The target is L-dopachrome isomerase from Panagrolaimidae.

Target sequence: MPVVVFSTDRQLPKEFDQKFVEFLGKTLNKPPENIFVKINDNQRLTLGGTQSPQGTAILEIKAVGIFNPVSNAEFSQKISEHLSEEIQIPPQRILIEFIDLNPSFVGKAGTTIEKLLSRQ

Starting minibinder sequence: SEDDEDEGRRRYAYIRLLNALRVILFELIQRLKRNGADVPESVIRRLERALEAAKERRNELTIIV

Predicted complex (target, then binder):
């Protein structure tokens, strides 16, 4: 159950959300219906204190058990390419945080991810 | 229950092991390709298959979480 927070200074159309979730599902190898996404568009974002008409984005991806240095490099490349293609933000202005979650510290459906792992 | 929590911890430990194994295998493969050692292509392909197997197993274990 990845939790994704996407913040950008660009204004995004509503159809971006579904395309983004489908892209994330393929990239993270997760069912799209299990991906929580928060979209913060029209945000005041700077890099080094400056704004850019080309745009800026910060992405936080939180998940259990899928992050490591090798996969993270691949995720960063694929996600940056997708965002550059879809909303024309230069890769230099895209920051991605990969956050590995402890499954006992994540609650879902009245239980923890640790307990859900026991049911496979 | 404590049995469910123990099983969840063991499954998570196995997921972490698979992630570490993938990193080790990837780095070993890159080092063998870069350093020009006389390593048979078949050995490199076996390592690449092990890398893909670890990735597939990790994906299976994490699909629902």

All structures and binding effects described here are computational predictions, not experimental measurements.

## Variant 1

Here is the predicted takeaway for histidine in place of the binder's Glu7, tyrosine in place of Gly8, lysine in place of Arg9 and leucine in place of Arg58: binding deteriorates. No reliable pose emerges. In the starting design, Glu7 rests on the target's Ser118 and Arg9 on its Glu114, while Arg58 hydrogen-bonds to its Ile66 backbone. Leucine's side chain cannot make that bond, and tyrosine may crowd the space glycine left open. The starting design remains the current lead.

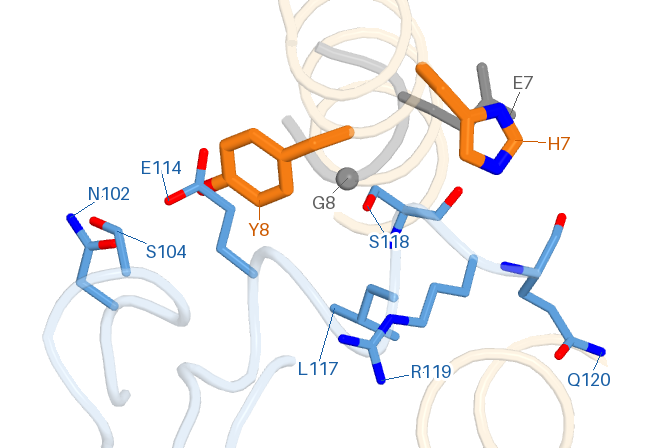
Tyrosine in place of Gly8 and histidine in place of Glu7 near the target's Glu114, Leu117 and Ser118, with old side chains gray, new ones orange and target residues blue. Each close-up shows one of several predicted models, with close polar atoms joined by dashes; a bond that most other predictions lack is treated as absent in the text.

## Variant 2

Modeling suggests that, with tyrosine in place of Ile63, the binder gains affinity. Isoleucine, in the second helix, packed only against the target's Pro31, whereas tyrosine also reaches Asn29 and Lys30. The broad ring probably helps by covering more of this loop. This variant becomes the current lead.

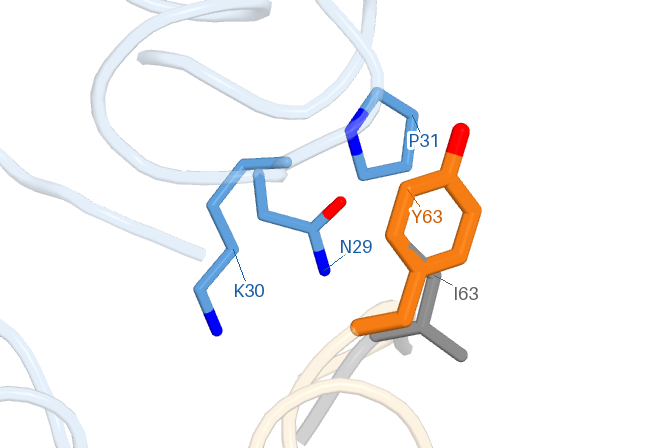
Tyrosine in place of Ile63 beside the target's Asn29, Lys30 and Pro31.

## Variant 3

With lysine in place of Leu61 and arginine in place of Val65, the modeled complex seems far more loosely bound. Its pose is uncertain. Leu61 only grazed the target, but the terminal Val65 packed against the target's Ile113 and Leu117 and shared a backbone hydrogen bond with its Met1. A long, charged side chain plausibly suits that hydrophobic patch poorly. Neither substitution is kept.

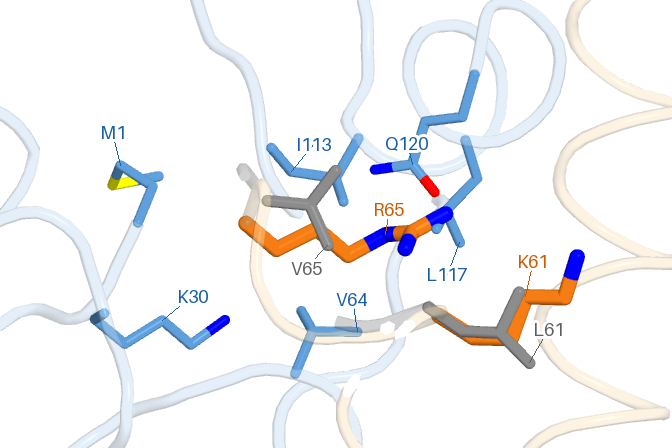
Arginine in place of Val65 and lysine in place of Leu61, overlaid on the earlier pose near the target's Met1, Ile113 and Leu117.

## Variant 4

Phenylalanine in place of Arg9, lysine in place of Asn19, alanine in place of Val23 and isoleucine in place of Arg58 render the binder much less potent in predicted binding. No dependable pose is found. Asn19 had hydrogen-bonded to the target's Asn68 and Gly65 backbone, Val23 had packed on its Asn68 and Val70, and Arg58 had bonded to its Ile66. Disturbing these neighboring contacts together may explain the loss. The current lead stands.

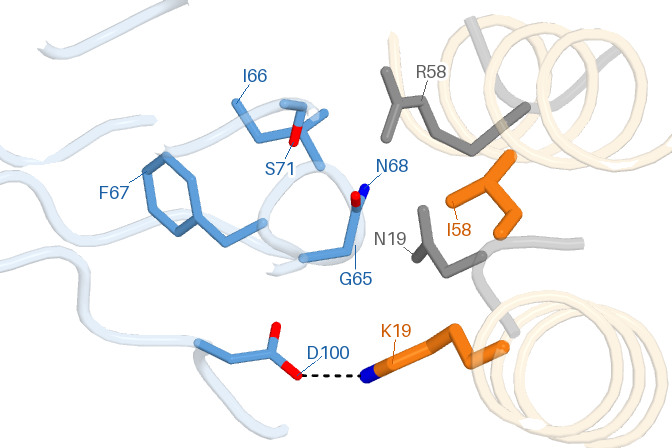
Lysine in place of Asn19 and isoleucine in place of Arg58 near the target's Gly65, Ile66 and Asn68.

## Variant 5

Assessed with serine in place of Asp3 and tyrosine in place of Arg22, the binder is predicted to outperform the current lead by a wide margin. Position 3 makes no lasting contact either way. Position 22, in the first helix, trades a hydrogen bond to the target's Ser71 for packing on its Val70, while the binder's Glu5 loses a salt bridge to the target's Lys115. An aromatic ring against valine is the likelier source of the gain, though it is not isolated. Both substitutions carry forward.

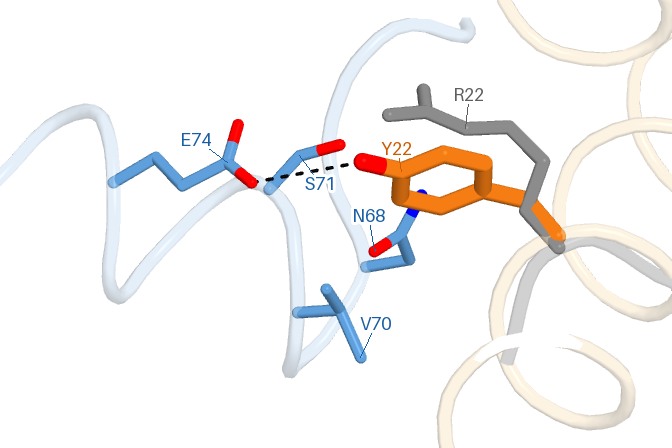
Tyrosine in place of Arg22 near the target's Val70, Ser71 and Glu74.

## Variant 6

For isoleucine in place of Glu7 and lysine in place of Leu51, the computed takeaway is that binding improves. Isoleucine packs on the target's Ser118 as glutamate did, and position 51 stays out of the interface. Glu5 regains its salt bridge, and the binder's Arg11 adds a hydrogen bond to the target's Ser118 backbone, so the benefit may be indirect. This is the new current lead.

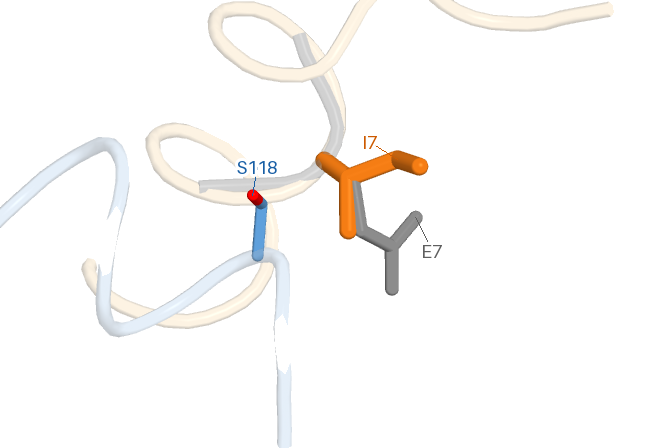
Isoleucine in place of Glu7 beside the target's Ser118.

## Variant 7

Modeling suggests that, with valine in place of Arg11 and arginine in place of Glu60, the binder retains its affinity. Arg11 hydrogen-bonded to the backbone of the target's Leu117, Ser118 and Gln120. Valine instead packs on Leu117, joined by the binder's Ile15, so hydrophobic contact may offset the lost bonds. Position 60 remains peripheral. The current lead is unchanged.

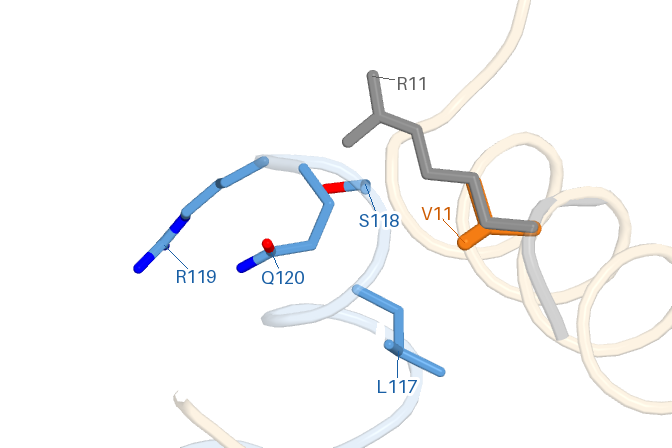
Valine in place of Arg11 near the target's Leu117, Ser118 and Gln120.

## Variant 8

With leucine in place of Asn35, the predicted complex seems just as tightly bound. Neither side chain makes steady contact with the target, so the added hydrophobic surface has no partner there. The substitution is not kept.

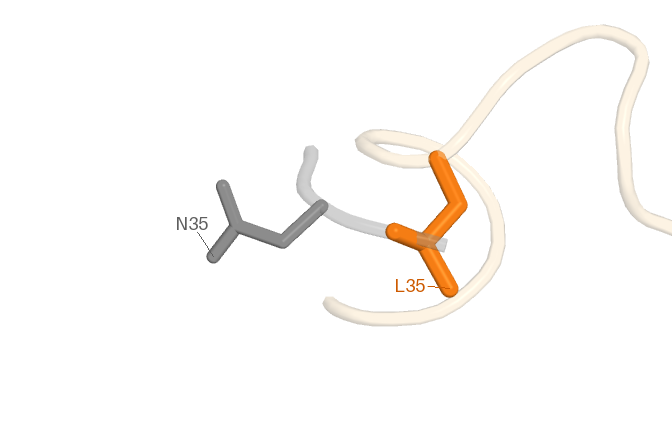
Leucine in place of Asn35, with no target residue close enough to draw.

## Variant 9

Alanine in place of Asp4 renders the binder neither more nor less potent in predicted binding. Packing shifts from the target's Ser118 to its Lys115, and the binder's Glu5 loses its salt bridge. Neither the acid at position 4 nor that bridge appears essential. The current lead stays.

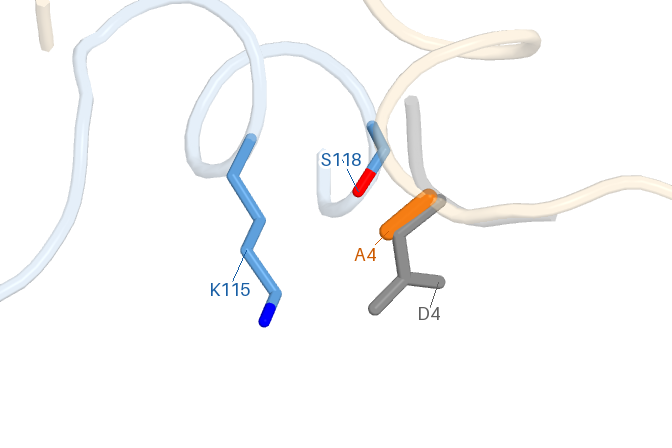
Alanine in place of Asp4 near the target's Lys115 and Ser118.

## Variant 10

Assessed with threonine in place of Asp4, isoleucine in place of Asn19, phenylalanine in place of Thr62 and methionine in place of Val65, the binder is predicted to fall far short of the current lead. Phe62 shifts off the target's Ile66 toward Ile113 and Leu117, and Met65 reaches its Leu116 and Gln120. However, Ile19 cannot hydrogen-bond to the target's Gly65 or Asn68. The bonds from the binder's Arg58 to Ile66 and from its Tyr22 to Glu74, present in the current lead, also disappear. Extra hydrophobic bulk apparently cannot replace this polar network, and the variant is dropped.

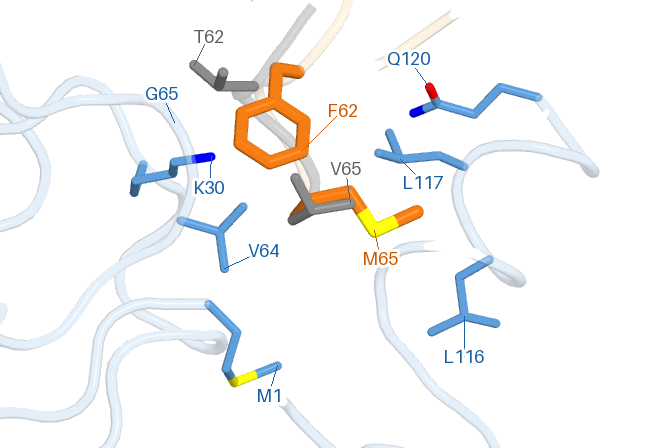
Methionine in place of Val65 and phenylalanine in place of Thr62 near the target's Val64, Gly65, Leu116 and Leu117.

## Variant 11

The predicted takeaway for valine in place of Ile7, glutamine in place of Arg9, phenylalanine in place of Tyr22 and glutamine in place of Val65 is that binding deteriorates. Gln9 and Gln65 add hydrogen bonds to the target's Glu114 and Lys108 respectively, while Phe22 loses the bond to its Glu74. The binder's Glu5 leaves the target's Lys115 and approaches Glu114, a like charge. That repulsion, or a polar amide against the target's Ile113 and Leu117, may outweigh the new bonds. None of these substitutions is kept.

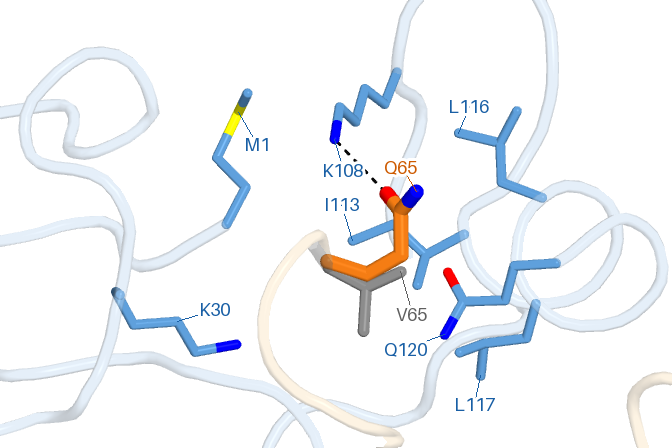
Glutamine in place of Val65 near the target's Lys108, Ile113 and Leu117.

## Variant 12

Modeling suggests that, with alanine in place of Asp4 and valine in place of Ile15, affinity is retained. Ala4 only brushes the target, and Val15 packs on its Gly65 as isoleucine did. A slightly smaller branched side chain seems sufficient there. The current lead holds.

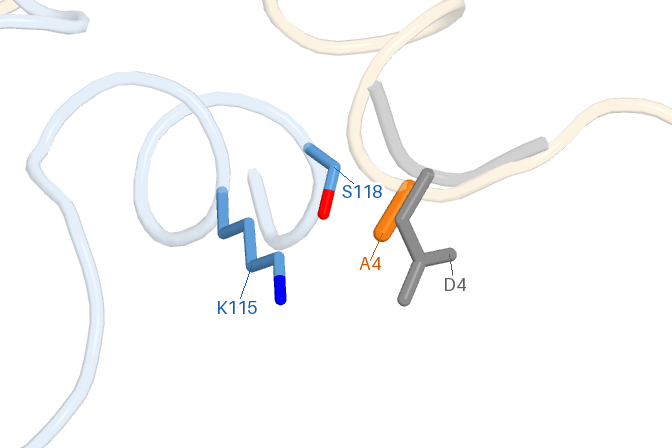
Alanine in place of Asp4 beside the target's Lys115 and Ser118.

## Variant 13

With lysine in place of Glu60 and methionine in place of Ile64, the modeled complex seems about as tightly bound. Position 60 skims the target's Gln120 whichever charge it carries, and methionine gives up isoleucine's packing on that residue. Those contacts probably contribute little. Neither substitution carries forward.

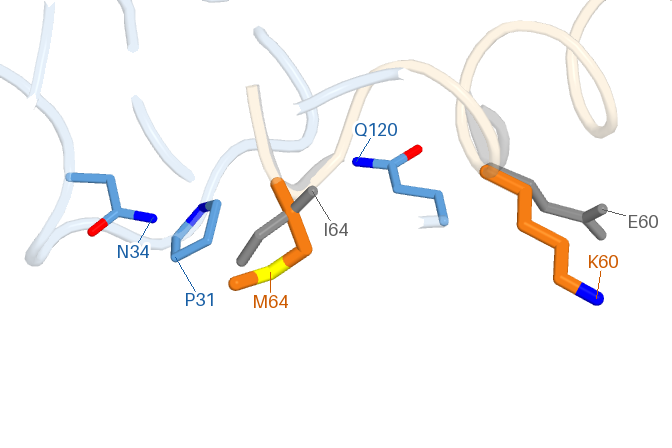
Methionine in place of Ile64 and lysine in place of Glu60 near the target's Pro31, Asn34 and Gln120.

## Variant 14

Methionine in place of Arg9, alanine in place of Phe26, aspartate in place of Glu60 and phenylalanine in place of Leu61 render the binder far less potent in predicted binding. Met9 engages the target's Glu114, and positions 60 and 61 remain marginal. Ala26 still meets the target's Val70, with much less surface to offer, and the binder's Asn59 loses a backbone hydrogen bond to the target's Asn29. Losing the ring may matter, but the contacts do not clearly explain so large a drop. The variant is set aside.

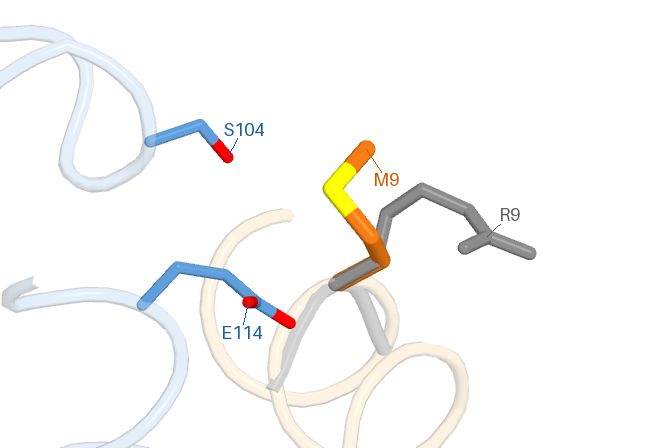
Methionine in place of Arg9 near the target's Ser104 and Glu114.

## Variant 15

Assessed with leucine in place of Phe26 and glutamate in place of Arg58, the binder is predicted to underperform the current lead badly. It finds no convincing pose. Leucine removes the ring that lay on the target's Val70, and glutamate cannot donate arginine's hydrogen bond to its Ile66 backbone. Every replacement of Arg58 has coincided with an uncertain pose, though always alongside other substitutions. The current lead stays.

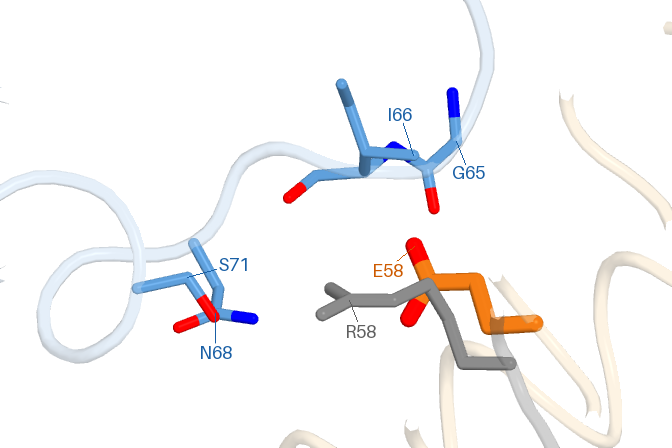
Glutamate in place of Arg58, overlaid on the earlier pose near the target's Ile66, Asn68 and Ser71.

## Variant 16

For glutamine in place of Asp4 and leucine in place of Glu60, the computed takeaway is that binding holds steady. Gln4 trades packing on the target's Ser118 for glancing contacts, and Leu60 just grazes its Gln120. Both positions behave like tolerant edges of the interface. Neither substitution is kept.

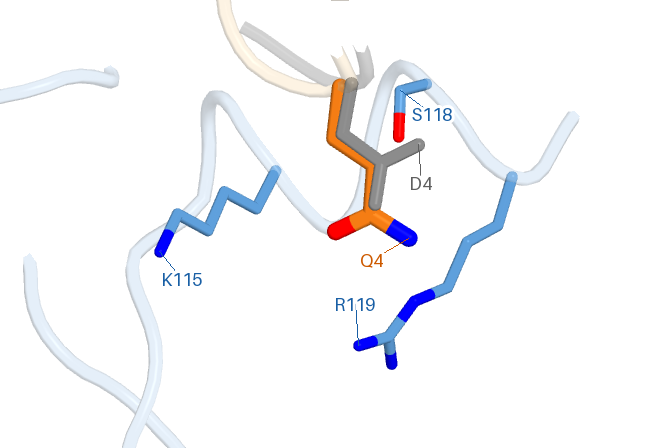
Glutamine in place of Asp4 near the target's Lys115, Ser118 and Arg119.

## Variant 17

Modeling suggests that, with phenylalanine in place of Tyr22, the binder keeps its affinity. The hydrogen bond to the target's Glu74 goes, while packing on its Val70 remains. The ring therefore seems to matter more than the hydroxyl, and this substitution alone is unlikely to explain variant 11. The current lead keeps tyrosine.

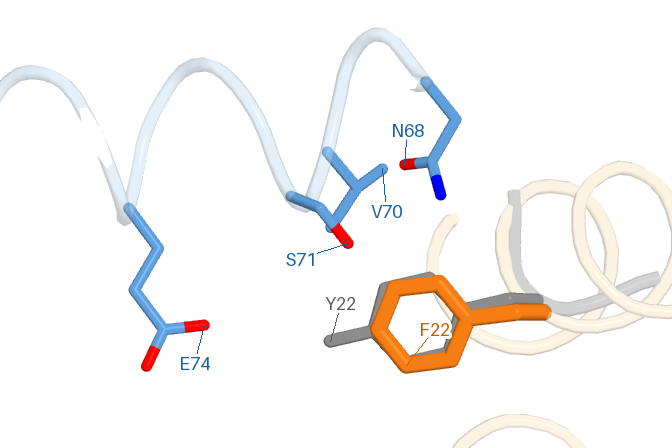
Phenylalanine in place of Tyr22 near the target's Val70 and Glu74.

## Variant 18

With alanine in place of Glu5, valine in place of Arg11, histidine in place of Phe26 and asparagine in place of Ile64, the predicted complex seems more tightly bound. Ala5 packs on the target's Lys115 without a salt bridge. Val11 and the binder's Ile15 pack on the target's Leu117, and His26 keeps a ring on its Val70. Asn64 trades packing on the target's Gln120 for a backbone hydrogen bond to its Lys108. Much of this also appeared in variant 7 without a gain, so the contacts do not single out a cause. All four substitutions are kept.

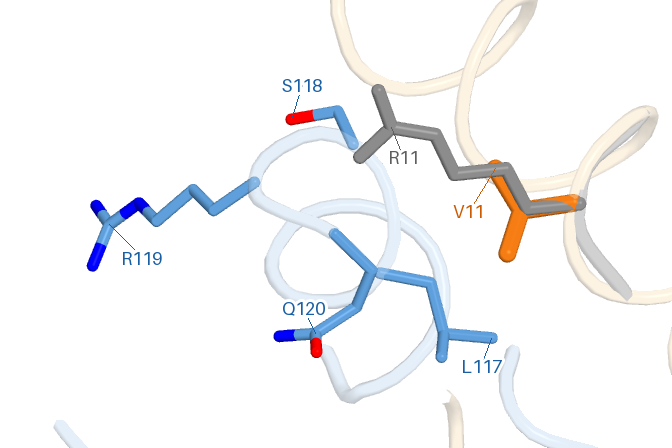
Valine in place of Arg11 beside the target's Leu117, Ser118 and Gln120.

## What the target wants

Variant 18 is the best design overall, predicted to bind far better than the start. It carries Ser3, Ala5, Ile7, Val11, Tyr22, His26, Lys51, Tyr63 and Asn64.

Final sequence: SESDADIGRRVYAYIRLLNALYVILHELIQRLKRNGADVPESVIRRLERAKEAAKERRNELTYNV

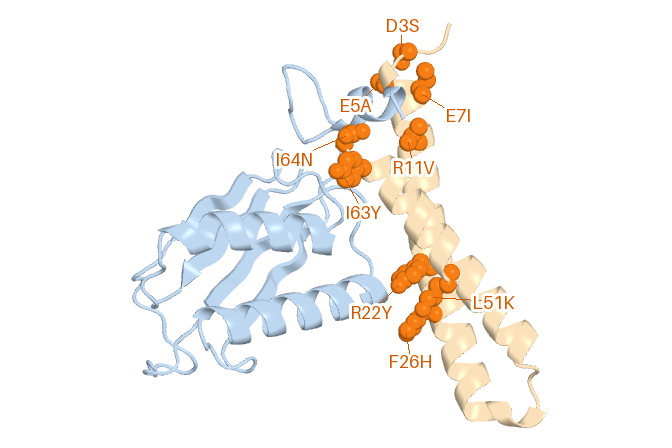
The whole final complex, with the target pale blue, the binder pale orange and side chains that differ from the start as orange spheres.

The predictions favor aromatic rings at binder positions 22 and 26, with Val23, against the target's Val70, and tyrosine at 63 across the target's Asn29 to Pro31. Of the gains, only Tyr63's comes from a single substitution. Along the target's Gly65 to Asn68, they favor keeping the binder's hydrogen-bonding Asn19 and Arg58 and its compact Thr62. Around the target's Leu117, branched hydrophobic residues suit binder positions 11, 15 and 65, with the unvaried Tyr12 also reaching the target's Val64 and Pro103.

Binder positions 4, 35 and 60 appear tolerant, and the salt bridge to the target's Lys115 seems dispensable. On the evidence of combined substitutions, the predictions favor avoiding replacement of Asn19 or Arg58, loss of the ring at 26, and long or polar side chains at 65.